Engineer: The target is a DUF4168 domain-containing protein from Flavobacteriales, possibly just one domain of it: MKKTIIFFFLTIPVFLFAQEPTKNQIKNAEKITNYVAEKHSLSKKDKKIFYDATLNQIVTNAAEIKKQGITDSEAKKVVYRKGYNNIKETLSKKFGNQKAVALLKSGNEARRQ

The starting design is an 81-residue minibinder: SVSEDELDEFIQFLIWILEEMSQDGDVSDAELERIFEELFEEFLRENGVEEDPRIREARAEARSILRRLIRRRRRRRRRRR

The two are predicted to dock like this:
Amino acid sequence: MKKTIIFFFLTIPVFLFAQEPTKNQIKNAEKITNYVAEKHSLSKKDKKIFYDATLNQIVTNAAEIKKQGITDSEAKKVVYRKGYNNIKETLSKKFGNQKAVALLKSGNEARRQ
Amino acid sequence: SVSEDELDEFIQFLIWILEEMSQDGDVSDAELERIFEELFEEFLRENGVEEDPRIREARAEARSILRRLIRRRRRRRRRRR
């Protein structure tokens, strides 16, 4: 009686990664982003770009540390050094180098509030 | 020689790393201080410069920021519930 045409989905699991942001990581990225966006008068689009880059880097740093299971501060230093270079590169592609550095400087200020 | 802009960016890089590492409960205060000094010495070496008065002042200011970060972290650990 009822005929339903079933579309085959090439389903891609939405949550393949064990790197989902925690509530605290999201809260931290929002705090940093709100401060930076206000100080630099970022558009809604630019604010989202900065938020995504910031949250992704916070999550990636934490996930890499946890995945490697390291207690060695020299290895952790390497992770965070790479992390800074990555977020700077990401922001530089969207904003240019000078603005990317300025946004990151303001992000540091936000962390100290 | 290191320009003012290069020094400023290095300081922001350094602070970024220390703020991120400080959120890691397994990184001790002593390790944070050691990493601060190591990164600064690497900066001097990579740029082929010795610490002049300008760089010394910037290093002292950044060290003050690190000390406040450590003090804030210690207070949070004592009041943890």

What does the site look like?

Analyst: It is mostly helical. The target offers Y80, Y84 and several isoleucines amid positive residues such as K76, K77, R81, K88 and R111. The binder's first helix lies along the tyrosines, its second faces S73 through R81, and its third reaches R112. All structures and binding effects here are predictions from modelled interfaces, not measurements.

Engineer: The starting design is our reference until something beats it. What about E to K at binder position 9?

Analyst: Predicted binding is sharply reduced. E9, in the first helix, forms a salt bridge with the target's K88 and rests against V101. Lysine loses the bridge and only grazes N97 and V101. Placing a positive charge near K88 probably adds to the cost.

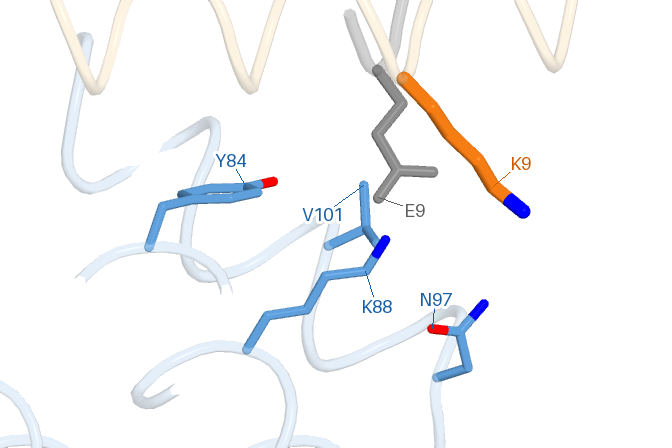
E to K at position 9 near target K88 and V101, with the old side chain gray, the new one orange and target residues blue. In every panel, a dashed line is a polar contact in that particular model; the discussion ignores those that don't recur across predictions.

Engineer: And I to V at position 17?

Analyst: This improves predicted binding and becomes the reference. In the first helix, I17 touches the target's Y80 and R81, while the smaller valine touches only Y80. The contacts don't explain the gain.

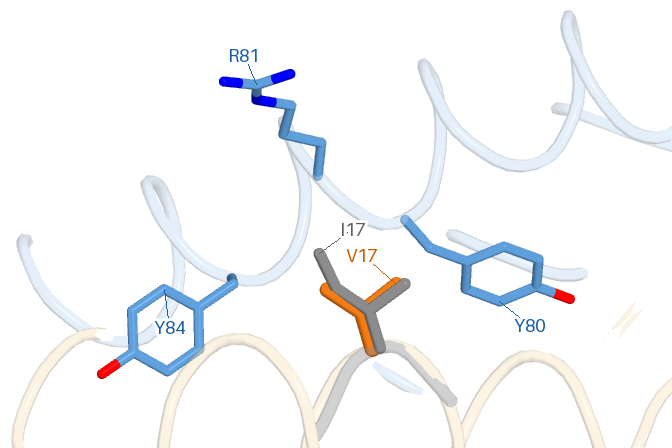
I to V at position 17, with target Y80, R81 and Y84.

Engineer: What does M to L at position 21 do?

Analyst: Predicted binding is greatly reduced. M21, late in the first helix, lies against the target's K76, K77 and Y80. Leucine misses K77, and the binder's E42 also loses its bridge to that lysine. Flexible methionine may reach K77 more easily in this design.

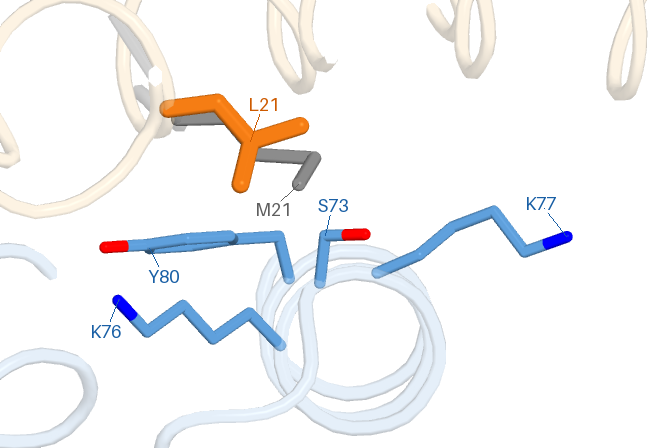
M to L at position 21, with target K76, K77 and Y80.

Engineer: How about M to V at position 21?

Analyst: The result is a large reduction in predicted binding. Valine reaches only the target's Y80, and the binder's E31 and R34 lose their hydrogen bonds to S73. It seems too short to span this patch.

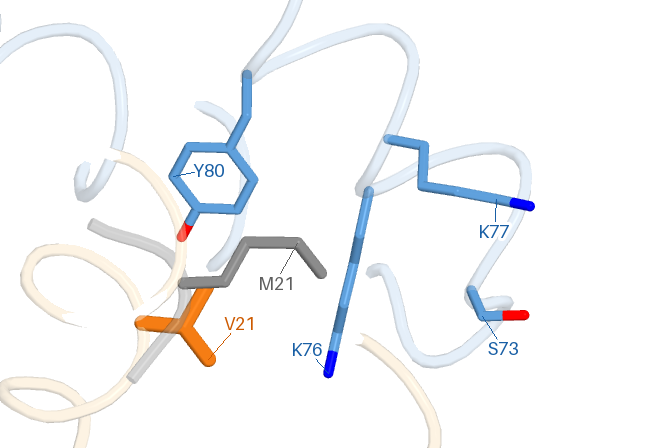
M to V at position 21, with target S73, K76, K77 and Y80.

Engineer: The next step combines D to M at position 8 with E to D at position 38.

Analyst: Together they reduce predicted binding. D8 by now only brushes the target's K105, and methionine finds no lasting partner. In the second helix, shortening E38 breaks its salt bridge with K77 while leaving it near the like-charged E74. That looks the likelier cause, though neither swap is isolated.

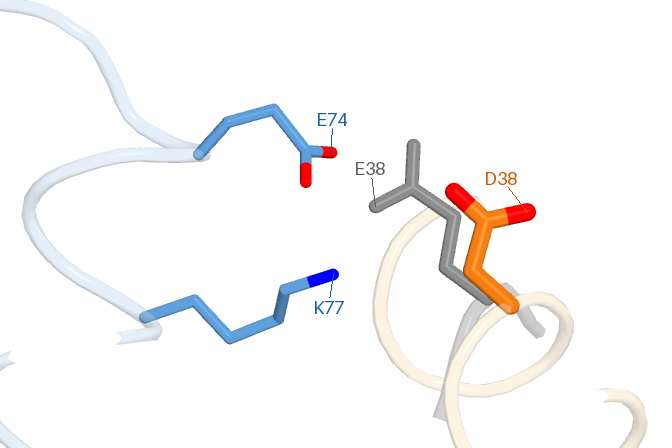
E to D at position 38, with target E74 and K77.

Engineer: What about E to W at position 19 with E to D at position 31?

Analyst: Predicted binding is improved, and both swaps join the reference. E19, in the first helix, touches only the target's R111, whereas tryptophan's broad ring also covers N28, I32 and I58. In the second helix, D31 keeps the hydrogen bond E31 makes to S73. The binder's E20 trades its R111 bridge for a hydrogen bond to N61. Burying the isoleucines plausibly helps, but the credit belongs to the pair.

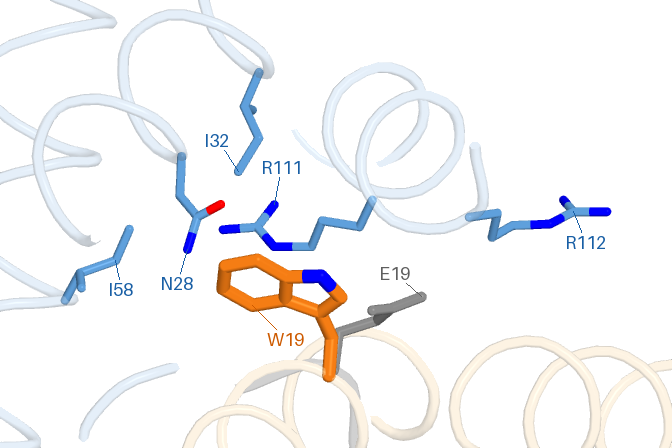
E to W at position 19, with target N28, I32, I58 and R111.

Engineer: And E to M at position 38 with E to H at position 42?

Analyst: Here predicted binding is heavily reduced. The binder's E38 bridges to the target's K77, and E42 to K77 and R81. Methionine instead leans on E74, and histidine hardly reaches R81. The second helix apparently benefits from negative charge opposite this positive patch.

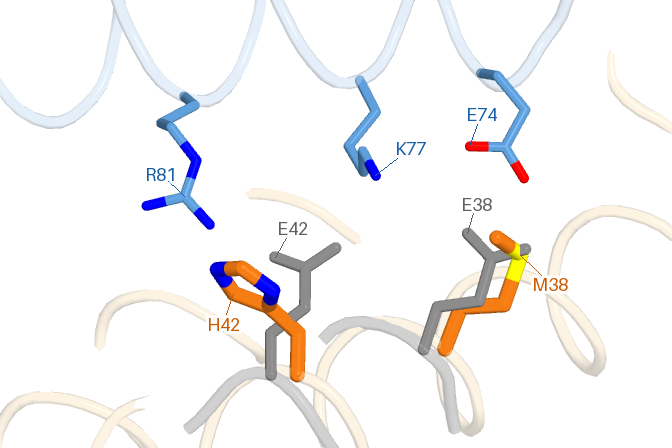
E to M at position 38 and E to H at position 42, with target E74, K77 and R81.

Engineer: What comes of D to E at position 24 with L to E at position 39?

Analyst: The pair reduces predicted binding. D24, in a binder loop, bridges to the target's K76, but the longer glutamate only skims A62 and Y80. L39, in the second helix, rests against K77. Glutamate there adds bridges to K77 and R81, yet the binder's E38 loses its K77 bridge and E42 its R81 bridge. The extra acid may simply compete with its neighbours.

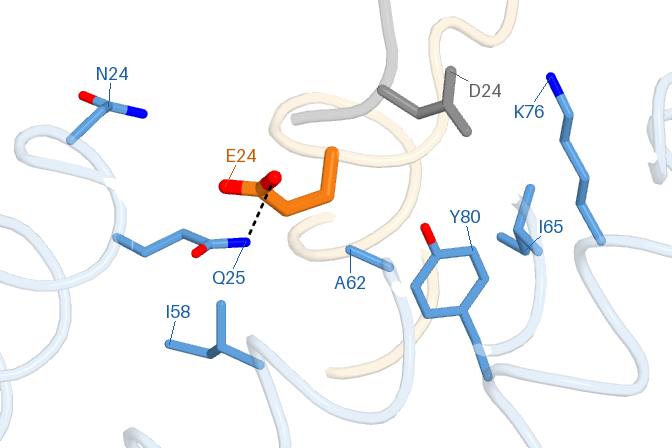
D to E at position 24, with target A62, K76 and Y80.

Engineer: Then E to R at position 20 with L to G at position 39?

Analyst: Predicted binding is much reduced. Arginine at 20 keeps the target's Y80 and reaches I58, but drops the N61 hydrogen bond, while the binder's W19 loses N28 and I58. Glycine at 39 gives up K77 and generally weakens helices. Either swap could be responsible.

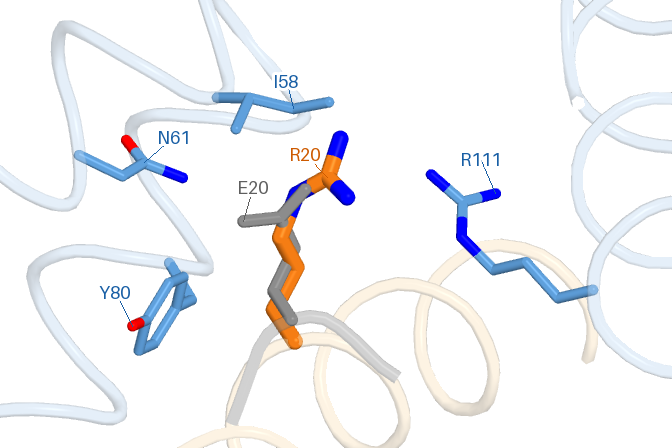
E to R at position 20, with target I58, N61, Y80 and R111.

Engineer: What about I to F at position 65?

Analyst: Predicted binding is essentially unchanged, so the reference stays. Both side chains extend from the third helix to the target's R112, and the ring finds no new partner.

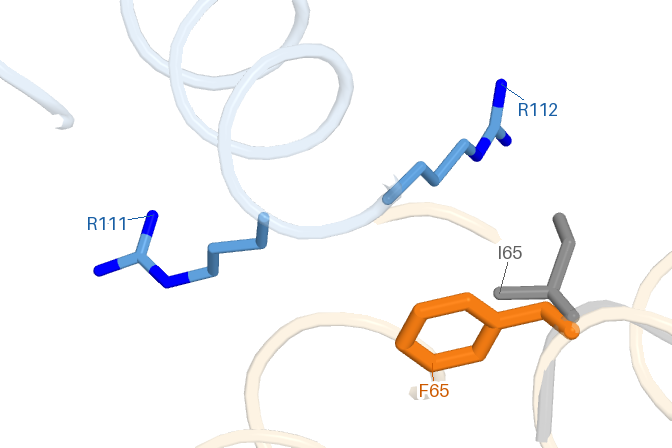
I to F at position 65, with target R111 and R112.

Engineer: And F to M at position 13 with W to Y at position 16?

Analyst: These swaps improve predicted binding and make the new reference. Both sit in the first helix. Methionine keeps phenylalanine's contacts with the target's R81 and Y84. Tyrosine gives up tryptophan's contact with Q57, retains G83, Y84, I87 and R111, and adds a hydrogen bond to N61. The binder's E9 and Q12 also settle against Y84. Slimmer side chains may let the helix sit closer, though their effects can't be separated.

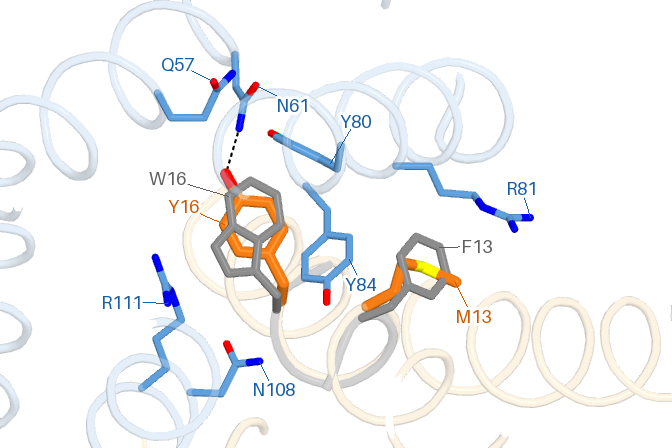
F to M at position 13 and W to Y at position 16, with target N61, R81, Y84 and R111.

Engineer: What does E to N at position 20 do alone?

Analyst: It leaves predicted binding about the same. Asparagine keeps the target's Y80 but loses the N61 hydrogen bond, and the binder's W19 slips off I58. That bond seems dispensable here, perhaps because Y16 also engages N61.

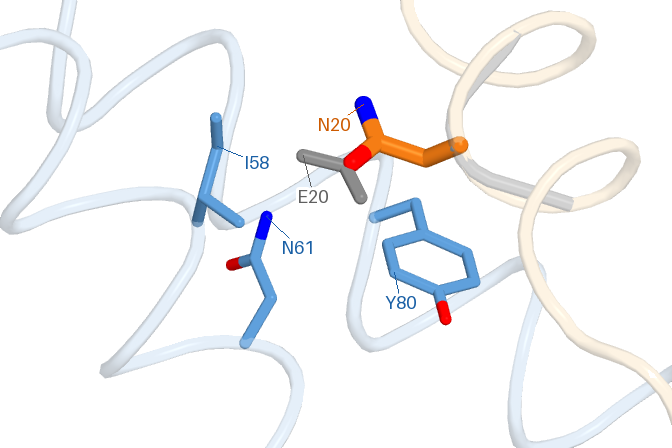
E to N at position 20, with target I58, N61 and Y80.

Engineer: Suppose E to N at position 20 comes with D to E at position 8.

Analyst: Predicted binding is effectively unchanged. N20 again keeps only the target's Y80. E8 bridges to K105 where D8 has no stable contact, but an exposed salt bridge often gains little, since water already satisfies both charges.

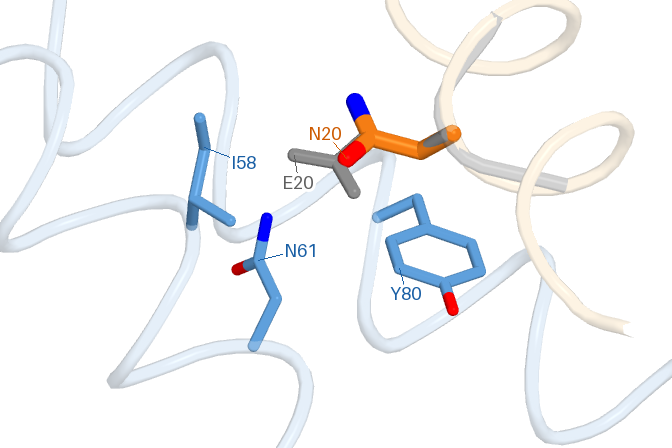
E to N at position 20, with target I58, N61 and Y80.

Engineer: And E to N at position 20 with M to L at position 21?

Analyst: There is no clear change in predicted binding. N20 behaves as before. Methionine here touches the target's S73, K77 and Y80, and leucine touches K76, K77 and Y80. Unlike in the earlier step, leucine holds on to K77, which may be why it is tolerated in this background.

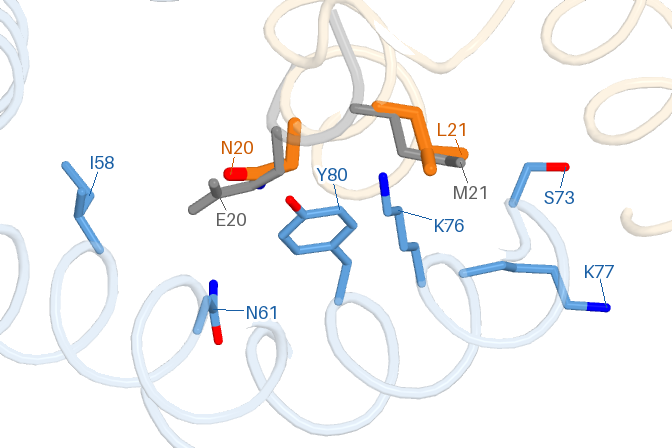
E to N at position 20 and M to L at position 21, with target N61, K76, K77 and Y80.

Engineer: How about E to N at position 20 with E to G at position 50?

Analyst: Predicted binding holds steady. N20 again lacks the bond to the target's N61, and position 50, in a binder loop, makes no lasting contact either way. The binder's E42 loses its K77 bridge without evident cost, so that bridge alone seems inessential.

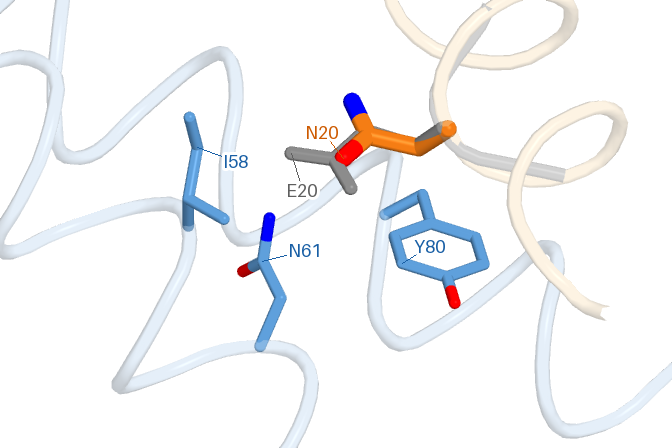
E to N at position 20, with target I58, N61 and Y80.

Engineer: And D to E at position 8 with R to E at position 68?

Analyst: Predicted binding is roughly unchanged. E8 again bridges to the target's K105. R68, in the third helix, only grazes R112 and Q113, and glutamate engages neither. Both positions appear peripheral.

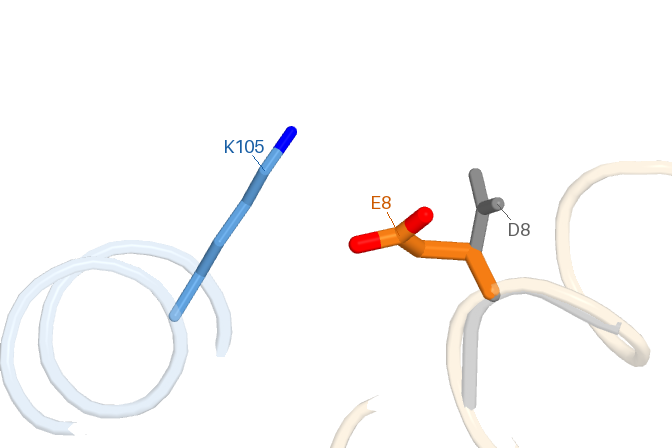
D to E at position 8, with target K105.

Engineer: Which design comes out best?

Analyst: The one carrying M13, Y16, V17, W19 and D31. Its predicted binding is greatly improved over the start, and its modelled interface is confident: SVSEDELDEFIQMLIYVLWEMSQDGDVSDADLERIFEELFEEFLRENGVEEDPRIREARAEARSILRRLIRRRRRRRRRRR

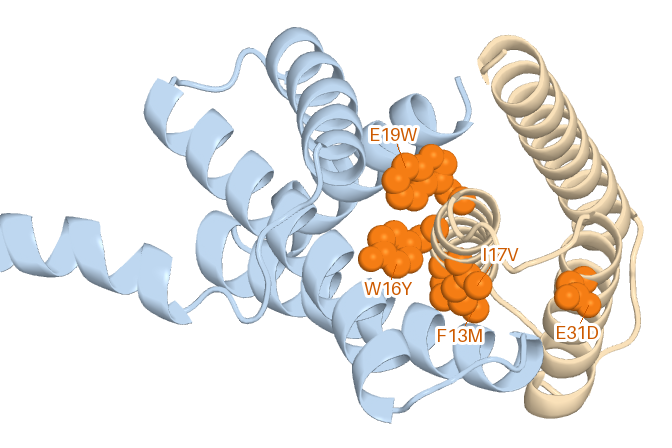
The final complex, with the target pale blue, the binder pale orange and side chains that differ from the start as orange spheres.

Engineer: So what does this target want from a binder?

Analyst: The predictions favor a first helix with well-fitted nonpolar and aromatic side chains. The binder's M13 and V17 cover the target's Y80, R81 and Y84, Y16 lies against I87 and bonds to N61, and W19 covers I32 and I58. Position 21 does best with enough reach for K77, most reliably as methionine.

Around that core, they favor acids on the binder: E9 facing K88, D24 facing K76, and E38 and E42 facing K77 and R81, with leucine kept at 39 and D31 bonding to S73. Positions 8, 50, 65 and 68 appear more forgiving, and 20 accepts asparagine. The predictions argue against lysine at 9, valine at 21, removing the acids at 38 and 42 together, and counting on extra salt bridges for a gain.